Tuning a nanobody against a DUF4806 domain-containing protein

The starting design is a nanobody that rests its CDR1, CDR2 and CDR3 loops against helices and loops of a DUF4806 domain-containing protein from Ignelater luminosus. Every structure and binding effect here is a computer prediction, not a measurement.

Target: MKTKRLSTIGGSSVRNTTMNMLKYLLTNQVAMKFNWSGKDKKPFKKTKMCCAIIDAVKLPYGTSGPHTSYLSDKVIKESIQDWLKLAKSRYTYNLKKDT

Starting nanobody: QVQLQESGGGLVQAGGSLRLSCAASGSFLEFFSAGWYRQAPGKEREFVAGISVSGRTKYADSVKGRFTISRDNAKNTVYLQMNSLKPEDTAVYYCAVDLGGDPDEFVVSEGYADYWGQGTQVTVSS

Modelled complex:
């Protein structure tokens, strides 16, 4: 089950864990094609990958625990948005390091 | 860090069959629409077959009825079953995947993909 394998990626917080999963699953070149809503870019919220990340971040806490609250859902979404927003900057920085 | 490795190519006589495999690593193939392209010497790379995240399939007219694309998400692999092969099918075959936004969309059919394999040679002798 992909959710169980993803959930072994740890982190210091919901935000850090979410971003570690994104780093594992996406290159910066692919990530910069997306934003959350899909305005002028591909909609990450509609992808199966997005659903798997959300489920994997939540798995250690169960579906009815305190970490399944509105606050946790908001943190996951914002973490994805922030990470995608900066993808082009990360890509450009890595090109300079490699050349 | 998605890596794609094609296998199953080779030499076959016209009328024969081959099954190509595309094994993915570094991510889970079920997140991607996938497709096969081919390129013969001196020709442009052309779309052969695609499968969406939701499982919809699409084929080039030249292979329809002879080729079948499928995937096995448990093995993280996409397949192309090629039957009734013709000398015109001779080419390097490439696996390609695209994350897409919508699970039903085909993006790989436009010659664009997020990740490409290295290719496997298929040669069909007359």
């Amino acid at each position: 089950m992909k959710t169980k394998r993803l959930s072994t990626i740890g982190g210091s917080s919901v935000r850090n864990t979410t971003m570690n999963m994104l780093k594992y699953l996406l290159t910066n070149q692919v990530a910069m094609k997306f934003n959350w809503s899909g305005k002028d870019k591909k909609p990450f919220k509609k992808t199966k990958m997005c659903c798997a990340i959300i489920d994997a971040v939540k798995l250690p806490y169960g579906t009815s625990g305190p970490h399944t609250s509105y606050l946790s859902d908001k943190v996951i979404k914002e973490s994805i948005q922030d990470w995608l927003k900066l993808a082009k900057s990360r890509y450009t920085y890595n090109l300079k390091k490699d050349t | 860090q998605v890596q794609l490795q094609e296998s199953g190519g080779g030499l076959v006589q016209a009328g024969g069959s081959l099954r190509l495999s595309c094994a993915a690593s570094g991510s889970f193939l079920e997140f991607f629409s996938a497709g096969w392209y081919r390129q013969a010497p001196g020709k442009e790379r052309e779309f052969v077959a695609g499968i969406s995240v939701s499982g919809r399939t699409k084929y080039a007219d030249s292979v329809k009825g002879r080729f079948t694309i499928s995937r096995d998400n448990a093995k993280n692999t996409v397949y192309l079953q090629m039957n009734s092969l013709k000398p015109e099918d001779t080419a390097v075959y490439y696996c390609a995947v695209d994350l897409g936004g919508d699970p039903d969309e085909f993006v790989v059919s436009e010659g664009y993909a997020d990740y490409w394999g290295q290719g496997t040679q298929v040669t069909v002798s007359s």

Numbering is sequential along each chain, not an antibody scheme. The binder's Phe28, Phe31 and Leu99 lie against hydrophobic side chains and lysine stems of the target, while its Glu30, Asp98 and Asp114 form salt bridges with target Lys48, Lys42 and Lys33, respectively. Every substitution is in the binder, and each mutant is made from and compared with the current lead, initially this design.

Q: What does F28R/G100D, placing charges in CDR1 and CDR3, do?

A: It is computed to be strongly unfavorable. No reliable pose emerges. In the lead, Phe28 rests against target Lys2, Arg5, Leu6 and Leu25, while Gly100 only grazes target Phe34, Lys42 and Thr47. Arginine may be repelled by the first patch's positive charges, but either substitution could be responsible.

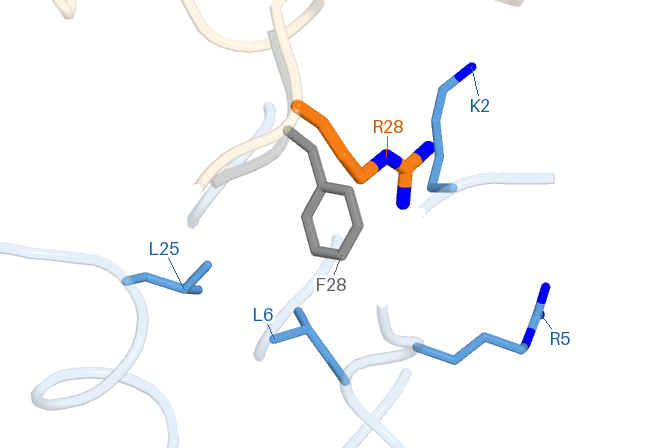
F28R near target Lys2, Arg5, Leu6 and Leu25, with the old side chain gray, the new one orange and target residues blue. The close-ups each come from a single predicted structure, whose polar contacts are dashed; the discussion ignores those that don't recur across predictions.

Q: How does the hydrophobic pair F28L/G100F fare?

A: This too is computed to be strongly unfavorable. The complex cannot be placed with confidence. Leucine lacks the broad face of Phe28, and a ring replacing Gly100 may crowd the interface; the two effects cannot be separated.

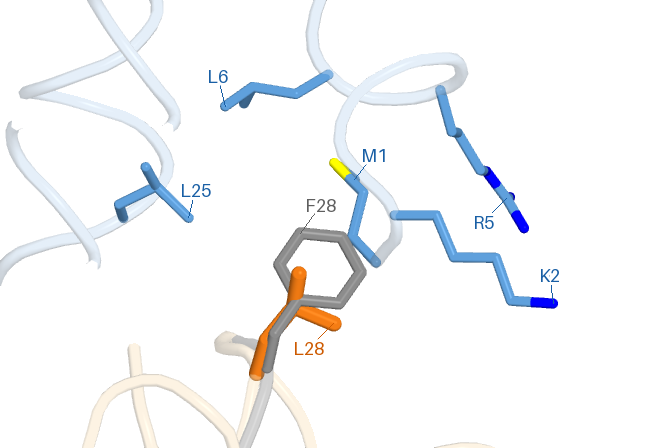
F28L with target Met1, Lys2, Arg5, Leu6 and Leu25.

Q: What about G100N alone?

A: It is computed to be neutral, and the lead stays. Asn100 just brushes target Lys42 and Thr47. The binder's Leu99 gains a backbone hydrogen bond to target Lys42 and its Phe31 reaches target Lys2, while its Glu30 stops packing against target Lys48. Position 100 apparently has room for a modest polar side chain.

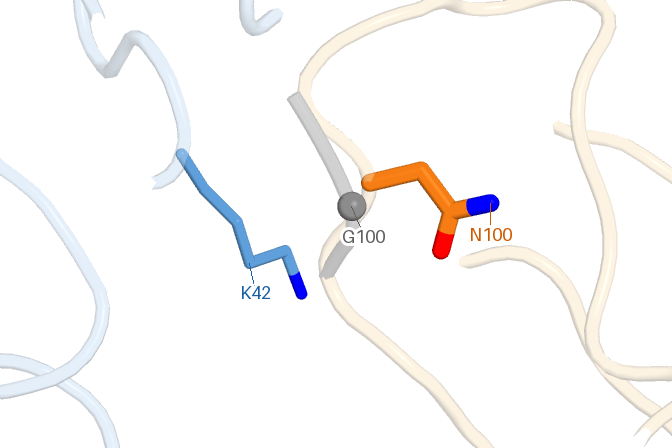
G100N beside target Lys42.

Q: What follows from F28E, an acid beside target Lys2 and Arg5?

A: The effect is computed to be strongly unfavorable. No dependable pose remains. Since this substitution stands alone, it suggests that complementary charge cannot replace a ring lying across target Leu6, Leu25 and the stems of those basic residues.

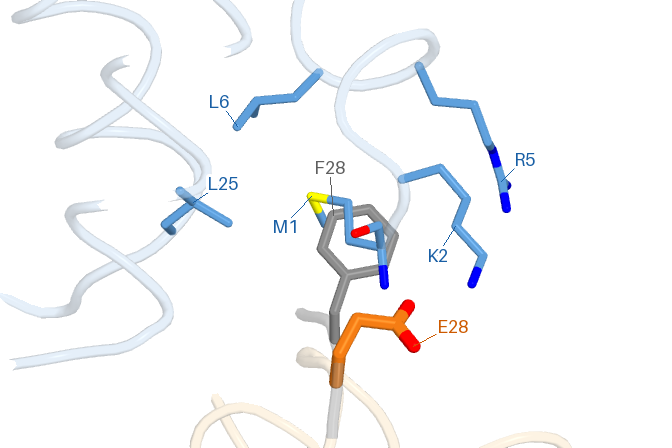
F28E with target Met1, Lys2, Arg5, Leu6 and Leu25.

Q: How does CDR3 take L99S/G101R?

A: The pair is computed to be highly unfavorable. The binding geometry becomes uncertain. The lead's Leu99 packs against target Phe34 and Met49, and its Gly101 shares a backbone hydrogen bond with target Thr47. Serine offers little hydrophobic surface, and arginine could obstruct that close backbone approach.

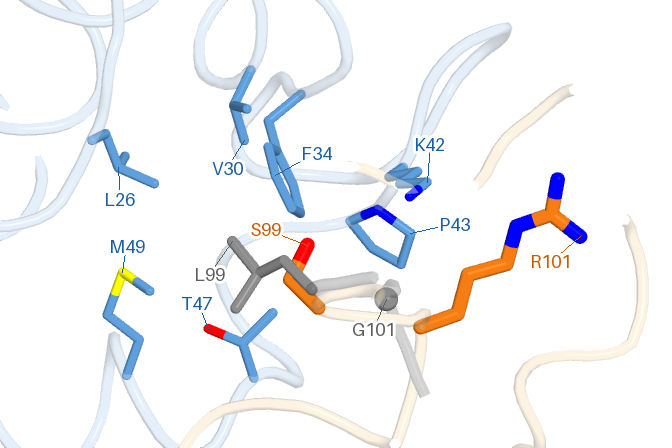
L99S/G101R among target Leu26, Val30, Phe34, Lys42, Pro43, Thr47 and Met49.

Q: What happens when F31I/Y115S replaces rings in CDR1 and CDR3?

A: The mutant is computed to be strongly unfavorable. It finds no convincing pose. The lead's Phe31 covers target Lys48, Met49 and Ala52, while its Tyr115 hydrogen-bonds to target Thr27 and packs against Thr27 and Val30. Losing either ring might explain the result.

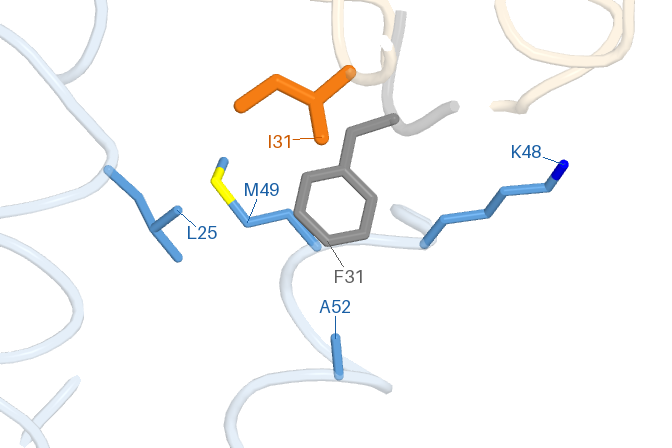
F31I with target Leu25, Lys48, Met49 and Ala52.

Q: What does V107L in CDR3 do?

A: It is computed to be neutral and is not kept. Val107 has no lasting contact with the target, and the longer leucine only skims target Lys42, so this position appears peripheral.

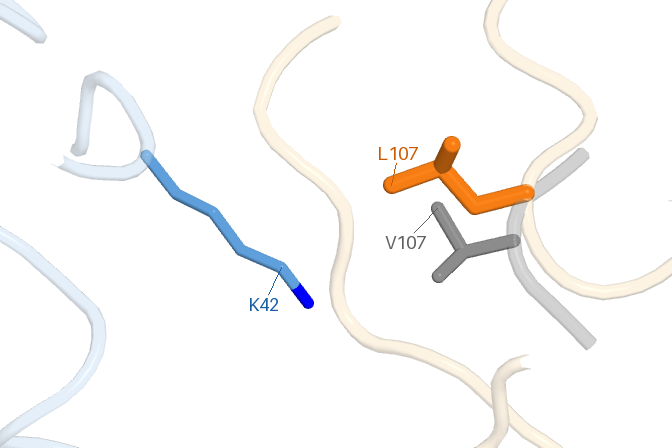
V107L near target Lys42.

Q: And L99R/Y115Q, both in CDR3?

A: Together they are computed to be very unfavorable. The model settles on no trustworthy pose. Arginine brings charge to where Leu99 meets target Phe34 and Met49, and glutamine can hydrogen-bond but lacks the ring Tyr115 lays on target Val30. Either could be costly.

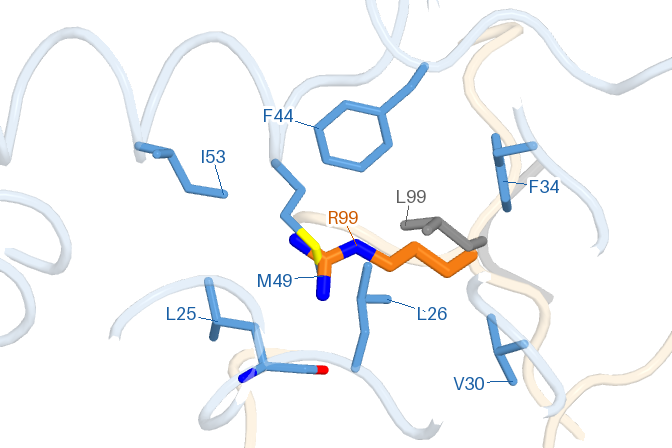
L99R laid onto the earlier pose, with target Leu25, Leu26, Val30, Phe34, Phe44, Met49 and Ile53.

Q: How does F31I behave by itself?

A: Alone, it is computed to be strongly unfavorable. The pose is again unresolved, so F31I suffices to account for the F31I/Y115S result. Isoleucine is hydrophobic too, suggesting that target Lys48, Met49 and Ala52 need the reach or flat shape of phenylalanine.

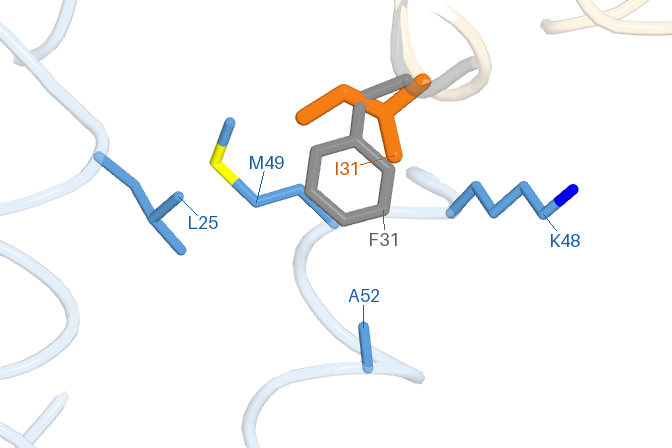
F31I laid onto the earlier pose, with target Leu25, Lys48, Met49 and Ala52.

Q: What comes of G26I/F31H in CDR1?

A: The combination is computed to be strongly unfavorable. It yields no credible pose. Histidine keeps a ring at position 31, but a smaller, more polar one that may suit target Met49 poorly. Isoleucine also adds bulk where Gly26 grazes target Tyr24, so the cause is ambiguous.

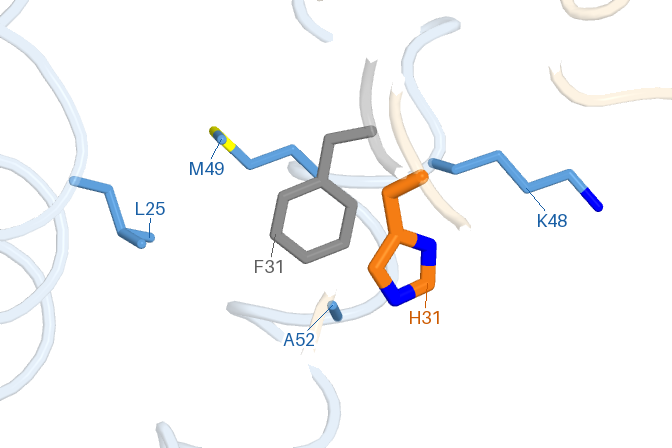
F31H with target Leu25, Lys48, Met49 and Ala52.

Q: What is the effect of F28W/G100P?

A: It is computed to be favorable and becomes the current lead. Trp28 keeps the phenylalanine's partners and adds target Tyr24, while Pro100 touches the target as lightly as glycine did. The binder's Leu99 gains target Val30, though its Glu30 loses packing on target Lys48 and its Tyr115 loses the hydrogen bond to target Thr27. A wider ring or a stiffer CDR3 could underlie the gain.

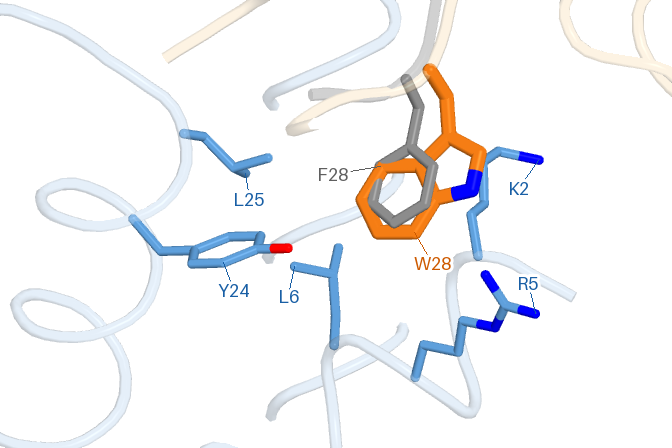
F28W with target Lys2, Arg5, Leu6, Tyr24 and Leu25.

Q: How does this lead respond to F31H/L99F?

A: The change is computed to be highly unfavorable. No pose is well supported. In the lead, Phe31 and Leu99 both contact target Met49, with Leu99 also against target Val30 and Phe34. Histidine may be too polar here, or phenylalanine too bulky in leucine's place.

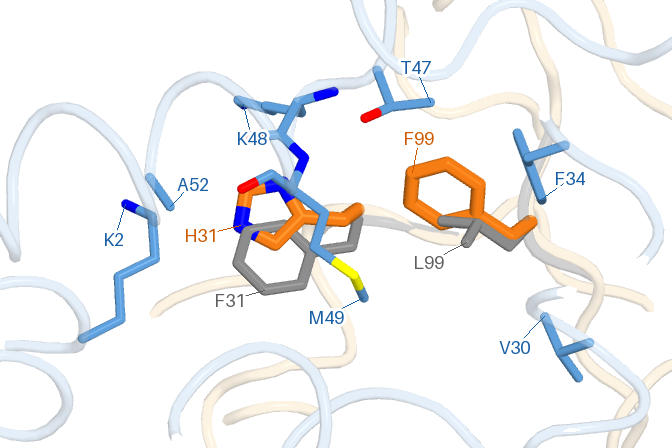
L99F/F31H laid onto the earlier pose, with target Lys2, Val30, Phe34, Thr47, Lys48, Met49 and Ala52.

Q: What about W28F/Y112D, which restores the CDR1 phenylalanine and adds an acid to CDR3?

A: This is computed to be favorable, and the mutant takes over as lead, retaining Pro100. Phe28 holds target Lys2, Arg5 and Leu6 but gives up Tyr24 and Leu25. Asp112, like the tyrosine, hardly reaches target Lys33. Longer-range attraction to that lysine is plausible, but the contacts do not explain the gain.

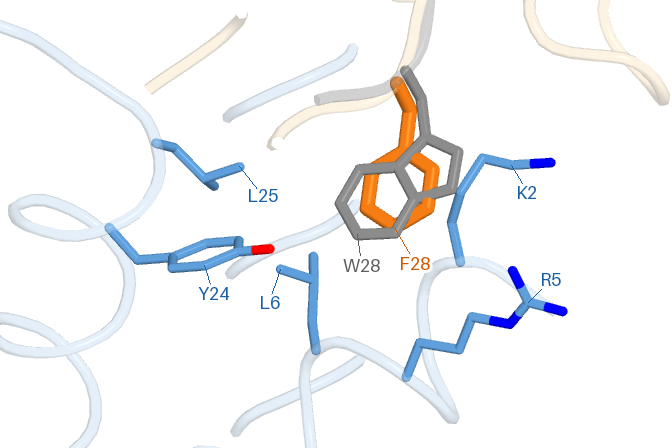
W28F with target Lys2, Arg5, Leu6, Tyr24 and Leu25.

Q: What does A34S/V53P, spanning CDR1 and CDR2, do?

A: It is computed to be unfavorable. Binder position 34 stays clear of the target, Pro53 packs against target Lys48 as valine did, and the binder's Pro103 joins it there. These contacts offer no explanation; altered loop shape is one possibility.

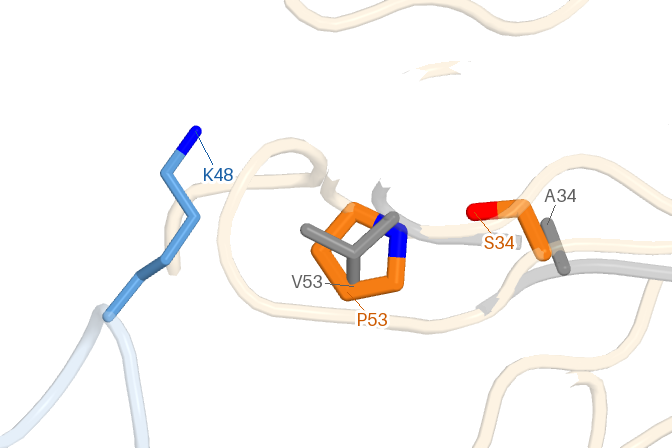
V53P/A34S with target Lys48.

Q: How does G26V/V53Q fare in those same loops?

A: The pair is computed to be strongly unfavorable. Val26 still only grazes target Tyr24, and Gln53 still lies against target Lys48. CDR1 shifts its contacts: Ser27 hydrogen-bonds to target Arg5, while Phe28 trades Arg5 for target Tyr24 and Leu25. Replacing the flexible glycine may strain the loop, though glutamine could also be at fault.

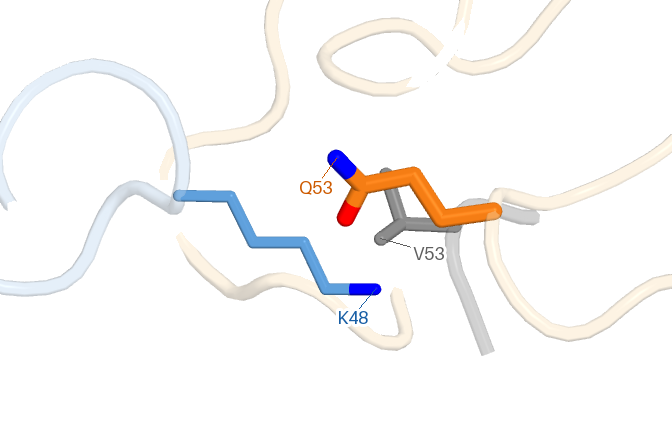
V53Q against target Lys48.

Q: What follows from F28I in CDR1 and K58D in CDR2, combined as F28I/K58D?

A: The result is computed to be unfavorable. Ile28 leaves target Lys2, Arg5 and Leu6 and merely brushes target Met1 and Leu25. The binder's Glu30 loses its packing and salt bridge with target Lys2, and its Gln1 loses a backbone hydrogen bond to target Tyr24. Position 58 has no steady target contact either way, making the missing ring the likelier cause.

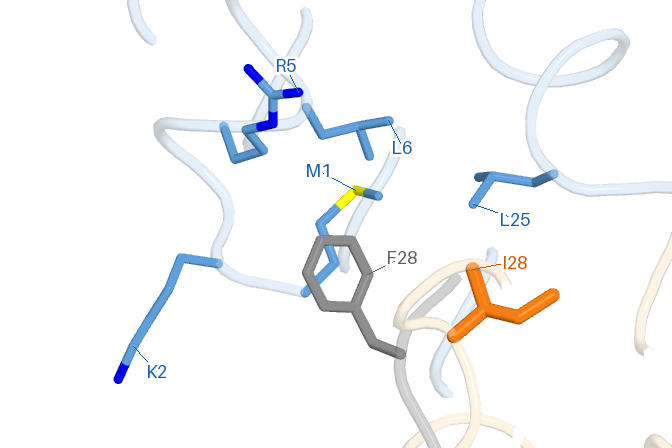
F28I with target Met1, Lys2, Arg5, Leu6 and Leu25.

Q: What happens with the smaller residues of F31S/D114G?

A: They are computed to be strongly unfavorable. Ser31 touches target Met49 and hydrogen-bonds to its backbone, but no longer covers target Lys48 or Ala52. Gly114 forfeits the salt bridge to target Lys33, and the binder's Asp98 switches to that lysine from target Lys42. The new polar contacts apparently cannot offset the combined losses.

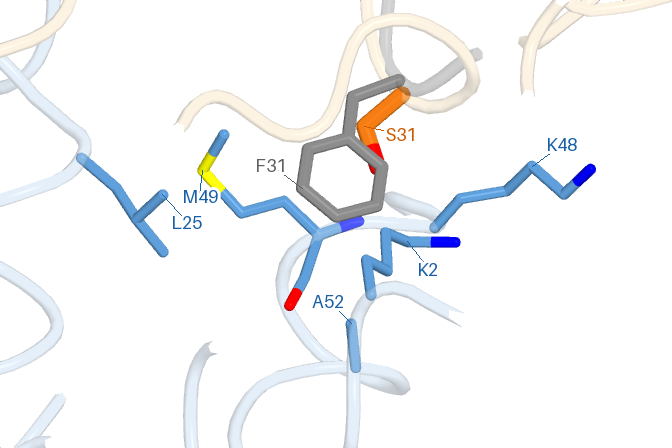
F31S with target Lys2, Leu25, Lys48, Met49 and Ala52.

Q: What does S27L in CDR1 do?

A: It is computed to be favorable and gives a new lead. Ser27 grazes target Leu25 and Met49, whereas Leu27 makes no steady target contact. Neighboring Phe28 leaves target Lys2 and gains target Met1, Tyr24 and Leu25, while the binder's Gln1 releases target Tyr24 and Thr27. The benefit seems indirect, perhaps from seating the ring on a more hydrophobic surface.

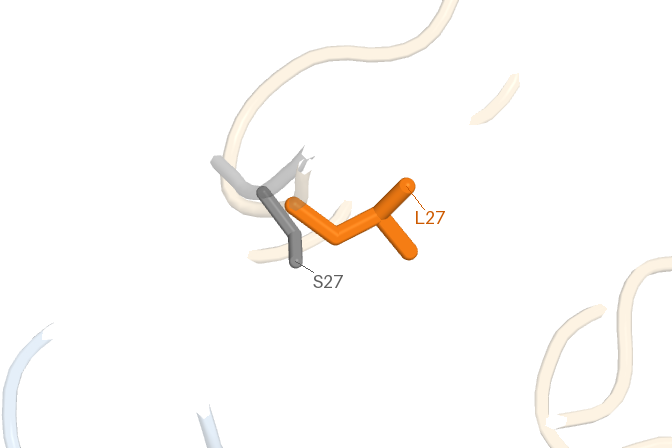
S27L, with the old binder laid onto the new pose and no target residue close enough to draw.

Q: How does A34S/V53P behave on this lead?

A: Here it is computed to be strongly unfavorable. Ser34 remains out of contact, and Pro53 adds a backbone hydrogen bond to target Lys48. The binder's Phe32 gains target Phe34 and Met49, but its Leu99 loses Met49 while gaining target Lys33, and its Asp114 loses contact with target Gln29 and Val30. Disturbed CDR3 packing may outweigh the additions.

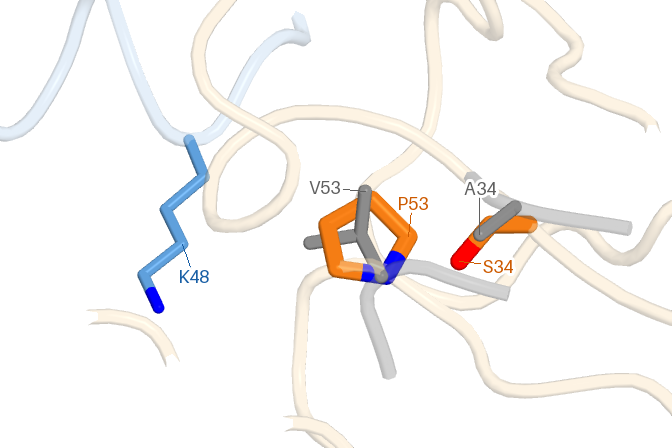
V53P/A34S beside target Lys48.

The best design overall carries S27L/G100P/Y112D. Its modelled interface is confident, and its binding is computed to be far more favorable than that of the start.

Final nanobody: QVQLQESGGGLVQAGGSLRLSCAASGLFLEFFSAGWYRQAPGKEREFVAGISVSGRTKYADSVKGRFTISRDNAKNTVYLQMNSLKPEDTAVYYCAVDLPGDPDEFVVSEGDADYWGQGTQVTVSS

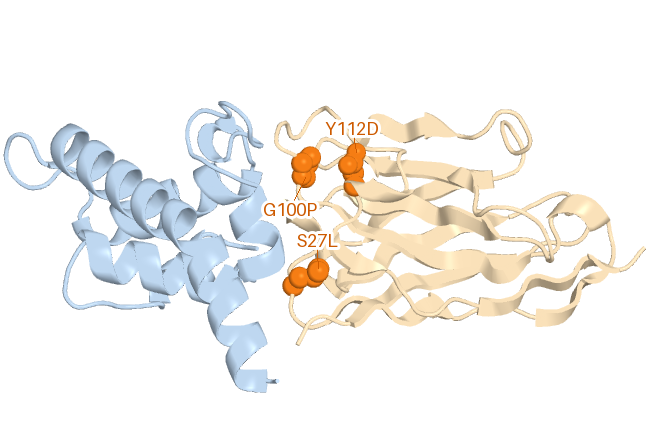
The final complex, with the target pale blue, the binder pale orange and side chains that differ from the start as orange spheres.

The predictions favor aromatic anchors in CDR1: phenylalanine or tryptophan at position 28, where the final Phe28 rests on target Met1, Tyr24 and Leu25, and Phe31 over target Lys48, Met49 and Ala52. In CDR3 they favor keeping Leu99 against target Val30, Phe34 and Met49, and Tyr115 against target Val30 and Thr27, although these were only ever changed alongside other residues. Around this core, the binder's acidic Glu30, Asp98 and Asp114 pair with target Lys48, Lys42 and Lys33, and its Val53 packs against Lys48.

The predictions also favor Leu27, Pro100 and Asp112, which barely meet the target if at all, with only Leu27 tested alone. They argue against charged or aliphatic replacements for the CDR1 rings and, less certainly, against changing Leu99 or Val53 or adding bulk at Gly26 or Gly101.